The target is a bacterial isochorismatase.

Target sequence: MERTRLTPDRIRADVAEVLGVAPGDVADDVPVIDQGMDSIRLMTLVERWRAEGADIDLMDLAEQPTVARWLTLLAR

Starting antibody Fv, with VH and VL each numbered sequentially: VH: QVQLVQSGAEVKKPGSSVKVSCEASGVTLIAADFSWVRQAPGQGLEWMGGIIPVFGRTNYAQKFQGRVTITADGLTSTVYMELSRLRSEDTAVYFCARQESVDDVGSYYLDIWGQGTMVTVSA VL: DIQMTQSPSSLSASVGDRVTITCRASQSVRNFLNWYQQKPGKAPSLLIFSASSLYSGVPSRFSGSGSGTDFTLTISSLQPEDFATYYCQQGSFNISTFGQGTKVEIK

Predicted structure:
């Protein structure tokens, strides 16, 4: 199975993209909903990261709703 | 295809509460966001609040804060709006609507609407 | 909460007329402004989102413009099915507000 590169920088860039901000404007320790996340943008990330090999679903991300927690989840 | 089907008309007395249901089909409830909007007879649209079920988060218009509660039940794919301490001016049609996100910013629009539920508040 | 004020409250027009409806926000909403059409006894229908983007299936005679606080909905050539009430709505993250509506009637 080919490994996918979901680095911390890539994860932040993907989050920034769906939120419409620069990667440096993503706050790792602030709940993503307070940064403009919603269900559709979250599903977009889930689908993208699954396509790149991540073993996660929508609730994995929603139950730990900060980028800091997501970096831990996606590190495998 | 997403469809929103609301509960039937209600007649309520002042001081009571009403709970309107909105059953969603064609979508997993936690993958969709919703708003409640009301319209008094002959009047305009008034946004009451919204829910993001996946995060368990609600937001309410200032006017309704403390009287409105929006909830979601994933088992029945149903969103609810409860309005307490009813007054005659709460007589209105109550709509649920699906929120859809805009790609490039944190904004949304309401693209799928329920048929509306008439709530009449009278002595 | 942000207040949205539409102008005019009502207007009378003939088929073929150019109709312009304005919406003013009490503070900047950037381009987070949507337009809806509502016919009597029906739920609203989305026309325009993000100030100027035409929703799928909406006729091209509808257009939107503006940003910040001042927005305009234009119907370039009014058709019989366009006699309805029109609402603007700011749709930012967690709080939304509708304008009071503009009723477009047959002259």
């Amino acid at each position: 199975m080919e490994r996918t590169r979901l680095t911390p920088d890539r994860i932040r860039a993907d989050v920034a993209e769906v939120l419409g901000v620069a990667p440096g404007d993503v706050a790792d320790d602030v709940p993503v909903i307070d940064q403009g996340m919603d269900s559709i943008r979250l599903m977009t990330l889930v689908e993208r990261w699954r396509a790149e090999g991540a073993d996660i679903d929508l609730m994995d991300l929603a139950e730990q709703p900060t980028v800091a927690r997501w970096l831990t989840l996606l590190a495998r | 295809q997403v469809q929103l089907v609301q509960s039937g008309a209600e007649v309520k007395k002042p001081g009571s509460s009403v709970k309107v249901s909105c059953e969603a089909s064609g979508v997993t409830l936690i993958a969709a966001d919703f708003s409640w909007v009301r319209q008094a007879p002959g009047q305009g649209l008034e946004w009451m609040g919204g829910i993001i079920p996946v995060f368990g988060r609600t937001n309410y218009a200032q006017k309704f804060q403390g009287r409105v509660t929006i909830t979601a039940d994933g088992l029945t794919s149903t969103v609810y709006m409860e309005l307490s301490r009813l007054r005659s001016e709460d007589t209105a049609v109550y709509f649920c609507a699906r929120q859809e996100s805009v790609d490039d910013v944190g904004s949304y629009y309401l693209d799928i609407w329920g048929q509306g539920t008439m709530v009449t508040v009278s002595a | 909460d942000i207040q949205m004020t539409q102008s005019p409250s009502s207007l009378s027009a003939s088929v073929g007329d150019r109709v312009t409806i304005t919406c003013r926000a009490s503070q900047s909403v950037r381009n987070f402004l949507n337009w809806y059409q509502q016919k009597p006894g029906k739920a609203p229908s989305l026309l325009i989102f993000s100030a100027s983007s035409l929703y799928s299936g909406v006729p091209s005679r509808f257009s939107g413009s503006g940003s910040g606080t001042d927005f305009t909905l234009t119907i370039s050539s009014l058709q019989p099915e366009d006699f309805a009430t029109y609402y603007c709505q700011q749709g930012s993250f967690n709080i939304s507000t509708f304008g009071q509506g503009t009723k477009v009637e047959i002259k």

The structures and effects on binding given here are computed predictions, plausible guesses rather than measurements.

Q: Round 1 makes the mutation VH F55→I in CDR-H2, with the starting design as the template. What happens?

A: Computed binding goes down. The phenylalanine rests against a mostly hydrophobic patch formed by target V32, I33, M37, D38, L42, A62 and P65. The variant has no reliable pose, but isoleucine may be too small to cover this surface. The template stays.

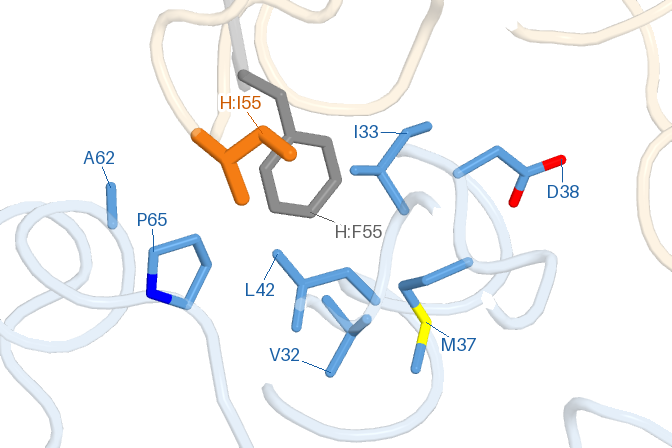
VH F55→I, with the old side chain gray, the new one orange and target residues, including I33, L42 and P65, blue. Each close-up shows one of several predicted models, with close polar atoms joined by dashes; the text follows the consensus of the predictions, so the two can differ.

Q: How does VH F55→S fare in round 2?

A: It is predicted to bind worse and is dropped. Its position on the target is uncertain, though a short, polar serine presumably gives up most of the ring's hydrophobic packing.

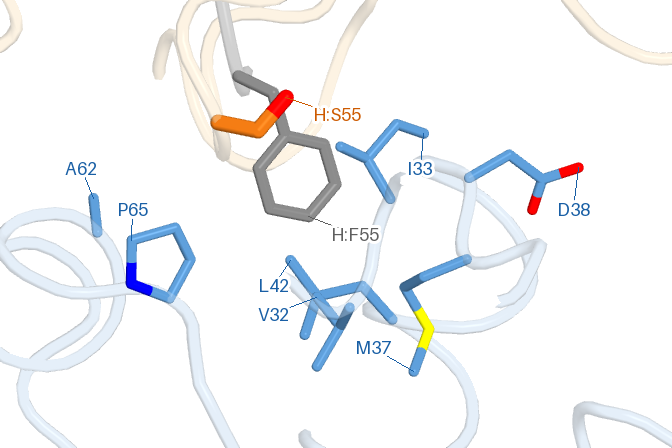
VH F55→S beside target V32, I33, M37 and L42.

Q: Round 3 tries VH F55→N. What is the effect?

A: The modelled interaction gets weaker, so VH F55 remains. No dependable structure emerges, but an amide needs hydrogen-bond partners, which the nonpolar side chains of this patch are unlikely to supply.

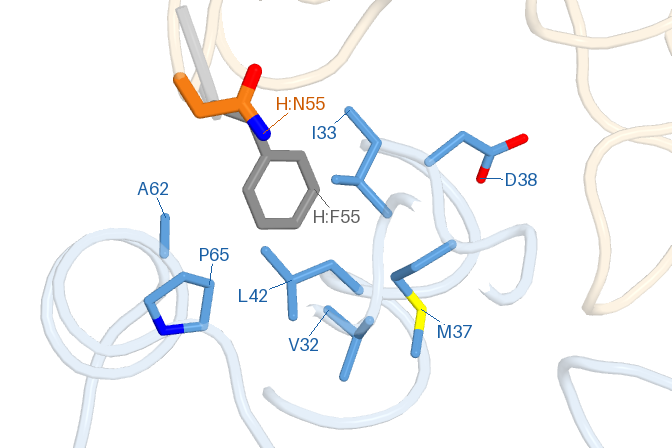
VH F55→N laid onto the template's pose, near target I33, M37 and A62.

Q: What does VH D103→V, in CDR-H3, do in round 4?

A: It brings a predicted gain. The aspartate only grazes target V18 and R41, whereas valine packs against V18. A hydrophobic contact with this helix residue seems to be worth more than a charge lying loosely near the arginine. The variant becomes the template.

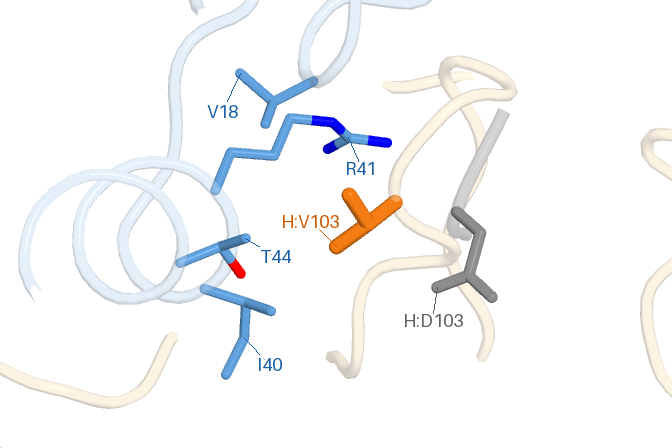
VH D103→V with target V18, I40, R41 and T44.

Q: Round 5 applies VH F55→N to the new template. What follows?

A: Computed binding goes down sharply, and the mutation is discarded. The variant cannot be placed with confidence. The added valine contact in CDR-H3 apparently does not make up for removing the ring from the patch around target I33 and L42.

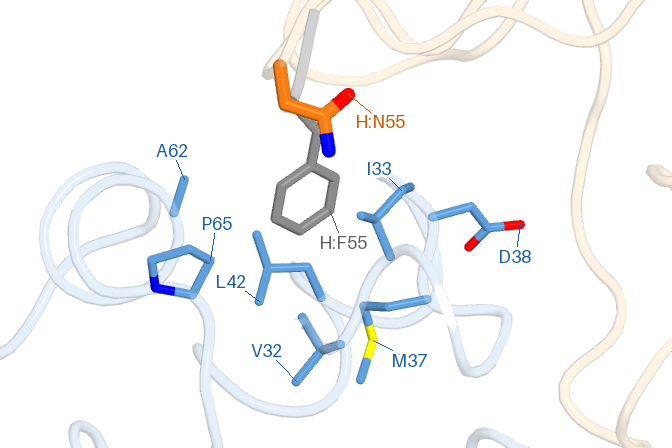
VH F55→N overlaid on the template's pose, with target V32, I33, L42 and P65.

Q: Round 6 introduces VH D33→Y in CDR-H1. How does it compare?

A: The predicted loss is large. The aspartate touches target S39 and hydrogen-bonds to both its side chain and its backbone, despite lying near the like charge of target D38. Tyrosine gives no trustworthy pose and may be too bulky to make those bonds. The template is unchanged.

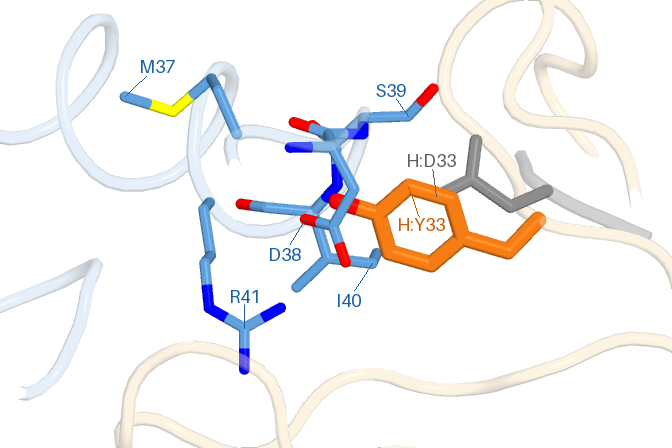
VH D33→Y laid onto the template's pose, near target D38, S39 and I40.

Q: What comes of VH D33→E in round 7?

A: It is predicted to bind far worse and is set aside. Glutamate keeps the charge but is one methylene longer. The bound arrangement is unresolved, yet the result suggests that the bonds to target S39 depend on exactly where the carboxylate sits.

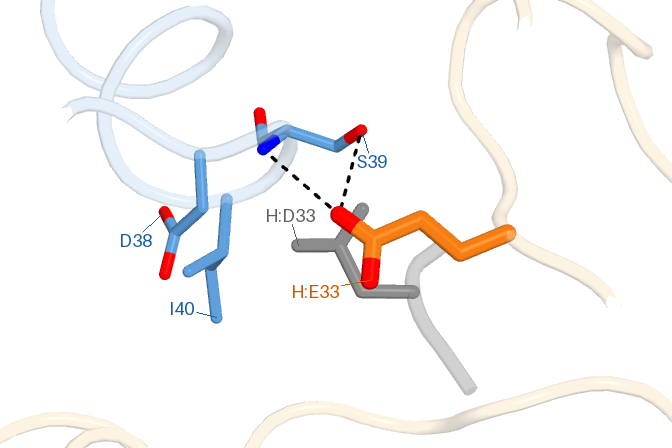
VH D33→E with target D38, S39 and I40.

Q: Round 8 tests VH F55→V. What is expected?

A: It is expected to hurt badly, and the template stands. There is no credible pose to inspect, but valine, like isoleucine, lacks the ring's reach and flat face. Being hydrophobic is apparently not enough for this part of the target.

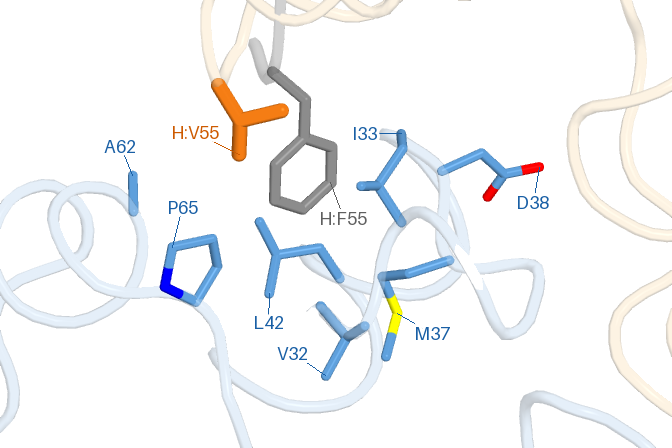
VH F55→V beside target I33, L42, A62 and P65.

Q: How does VH F55→H do in round 9?

A: The modelled interaction gets much weaker, so it is not kept. Histidine is aromatic, but smaller and more polar than phenylalanine, and probably a poor partner for target V32, I33 and L42. Its own contacts cannot be assigned reliably.

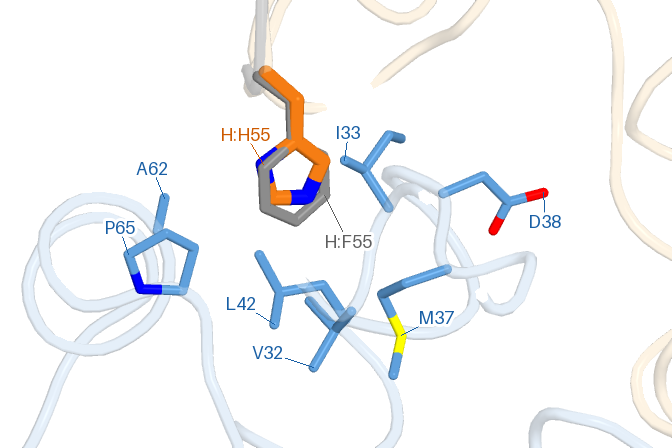
VH F55→H superimposed on the template's pose, with target V32, I33 and L42.

Q: Round 10 makes VH G106→F in CDR-H3. What results?

A: There is a large predicted loss, and the template keeps glycine, which only brushes target L19 and R41. The variant has no well-defined pose. A big ring might crowd the interface or change the loop's shape.

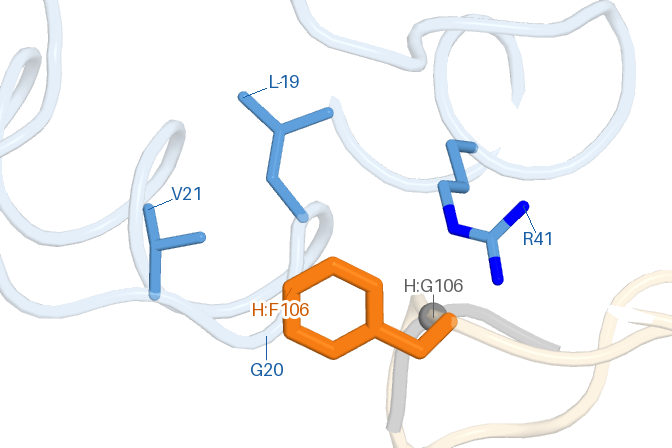
VH G106→F laid onto the template's pose, near target L19, G20, V21 and R41.

Q: What does round 11 show for VH D33→N?

A: Computed binding goes down. Asparagine removes the charge repulsion with target D38, packs against it, and hydrogen-bonds to target D38 and S39. The backbones of VH I30 and A32 also gain bonds to target S39. However, the aspartate's bond to the S39 backbone and its packing on that residue disappear. These may matter more, though the contacts do not clearly explain the loss. Aspartate stays.

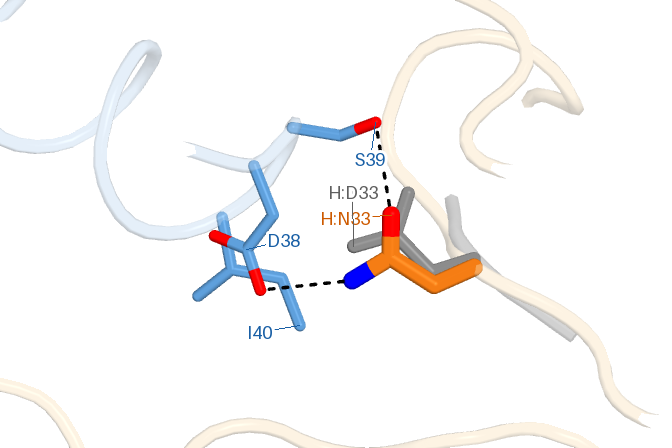
VH D33→N beside target D38, S39 and I40.

Q: Round 12 tries VH I30→F in CDR-H1. How does it turn out?

A: Predicted binding is about the same. Isoleucine lies against target L58 and M59, while phenylalanine only skims target S39 and L58. The looser packing has little apparent cost, suggesting a secondary contact. The template retains isoleucine.

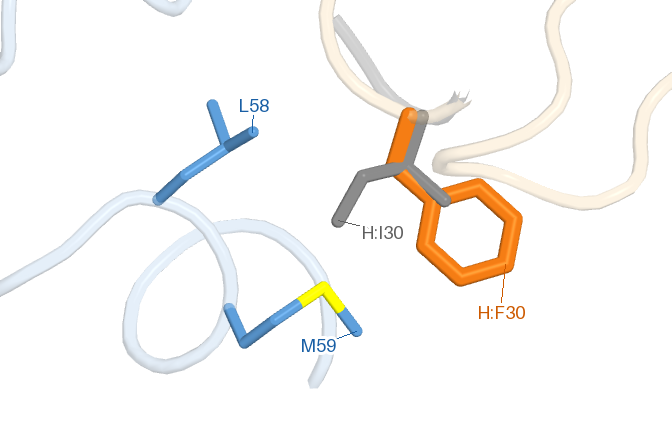
VH I30→F with target L58 and M59.

Q: What happens with VH A31→K, in CDR-H1, in round 13?

A: The variant is predicted to bind better and becomes the template. Alanine scarcely reaches target S39, I40 and M43, but lysine settles against M43. Its long hydrocarbon stem is the likely reason, as it can pack with methionine much as a hydrophobic side chain would.

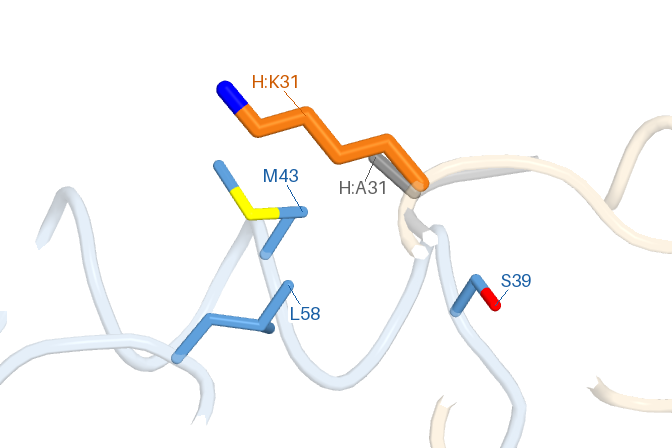
VH A31→K with target S39, M43 and L58.

Q: Round 14 combines VH D104→G and VH Y108→R in CDR-H3. What is their effect?

A: The modelled interaction gets stronger. VH D104 sits near the negative charge of target E17; glycine removes that repulsion and makes a backbone-to-backbone hydrogen bond with target V18. VH Y108 has no consistent target contact, while arginine forms a salt bridge with target D38 and a hydrogen bond to the backbone of target G36.

The arginine also comes close to the positive target R41. In addition, the VH S107 backbone loses its bond to R41, and VL F93 loses its packing on target Q35. The gains seem to outweigh these costs, but neither mutation can be credited alone. Both enter the template.

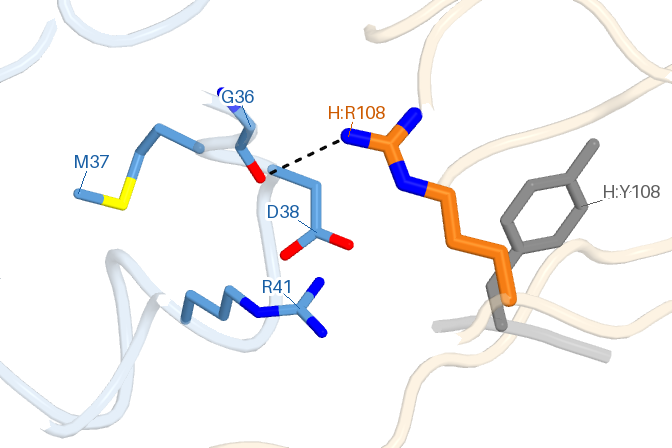
VH Y108→R with target G36, M37, D38 and R41.

Q: How does VH F55→Y fare in round 15?

A: It is expected to hurt. Tyrosine still lies against target V32, I33 and A62 and adds a hydrogen bond to the backbone of target M37, but packing with target M37, L42 and P65 is lost. Accommodating the hydroxyl probably costs more than the bond returns. Phenylalanine is retained.

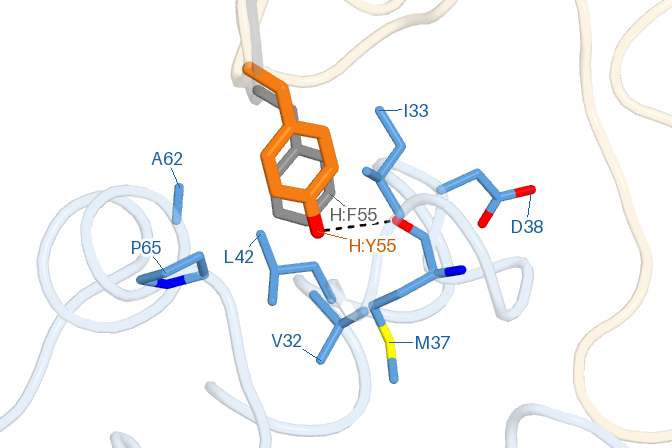
VH F55→Y beside target I33, M37, L42 and P65.

Q: Round 16 makes VH D33→F. What is predicted?

A: Computed binding falls steeply, and the mutation is dropped. The complex is too uncertain to read contacts from, but a phenyl ring cannot supply the hydrogen bonds to target S39 and may also crowd it.

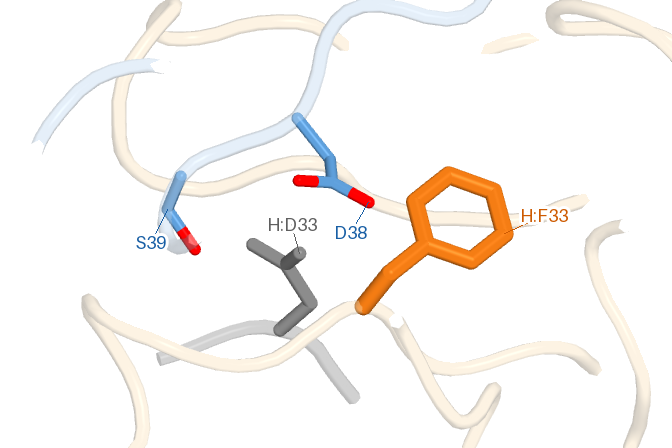
VH D33→F with target D38 and S39.

Q: What about VH D33→H in round 17?

A: It is predicted to bind much worse. Histidine packs against target D38 and S39 and keeps the bond to the S39 backbone, but loses the one to its side chain. Elsewhere, VH I30, V54 and F55 lose packing with target L58, L42 and P65, respectively. The larger residue may nudge neighbouring contacts out of place. The template holds.

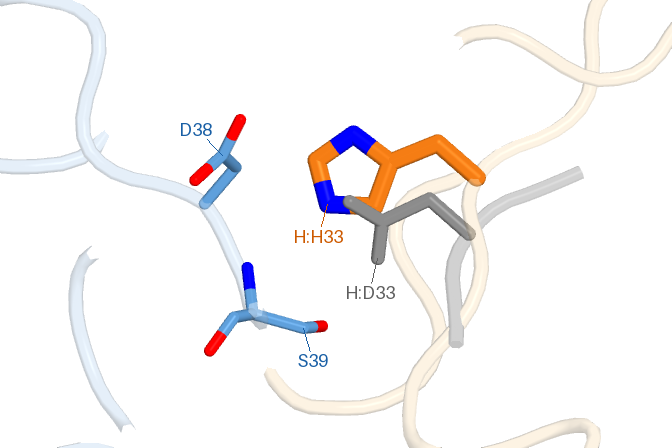
VH D33→H beside target D38 and S39.

Q: Round 18 tests VH G106→D in CDR-H3. What does it do?

A: It is expected to help and joins the template. Both glycine and aspartate make only glancing contact with target R41, so the contacts do not explain the gain. Longer-range attraction to that arginine is one possibility. Given the phenylalanine result, the position may accept a small acid but not a bulky ring.

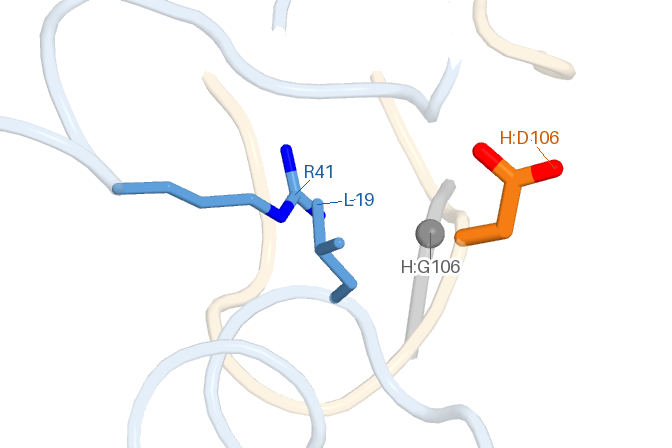
VH G106→D with target L19 and R41.

The best design overall carries VH A31→K, D103→V, D104→G, G106→D and Y108→R. It has a confidently modelled interface and is predicted to bind far better than the start.

Final sequence: VH: QVQLVQSGAEVKKPGSSVKVSCEASGVTLIKADFSWVRQAPGQGLEWMGGIIPVFGRTNYAQKFQGRVTITADGLTSTVYMELSRLRSEDTAVYFCARQESVVGVDSRYLDIWGQGTMVTVSA VL: DIQMTQSPSSLSASVGDRVTITCRASQSVRNFLNWYQQKPGKAPSLLIFSASSLYSGVPSRFSGSGSGTDFTLTISSLQPEDFATYYCQQGSFNISTFGQGTKVEIK

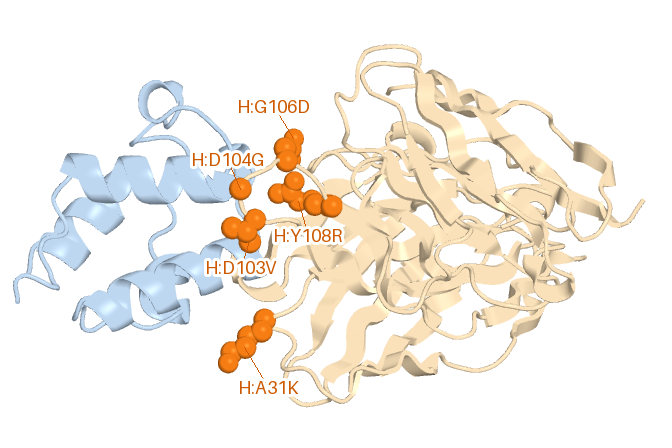
The whole final complex, with the target pale blue, the binder pale orange and side chains that differ from the start as orange spheres.

Against this target, the predictions favor keeping two anchors. VH F55 covers the hydrophobic patch around target I33, M37, L42 and P65, where phenylalanine outperforms every replacement tried. VH D33 offers a short carboxylate to both the side chain and the backbone of target S39. Nearby, VH I52 and V54 add packing and VH R57 forms a salt bridge with target D34, while VH S101, V102 and V105 hydrogen-bond to target R41, although no mutation tests these positions.

Around the anchors, the predictions favor a long side chain at VH 31 to reach target M43, a small hydrophobic one at VH 103 against target V18, and aspartate at VH 106. They also favor VH G104 together with VH R108, a pair that removes an acid near target E17 and gives target D38 a positive partner. They argue against smaller or more polar residues at VH 55, against lengthening or neutralizing VH D33 or replacing it with a ring, and against a bulky aromatic at VH 106.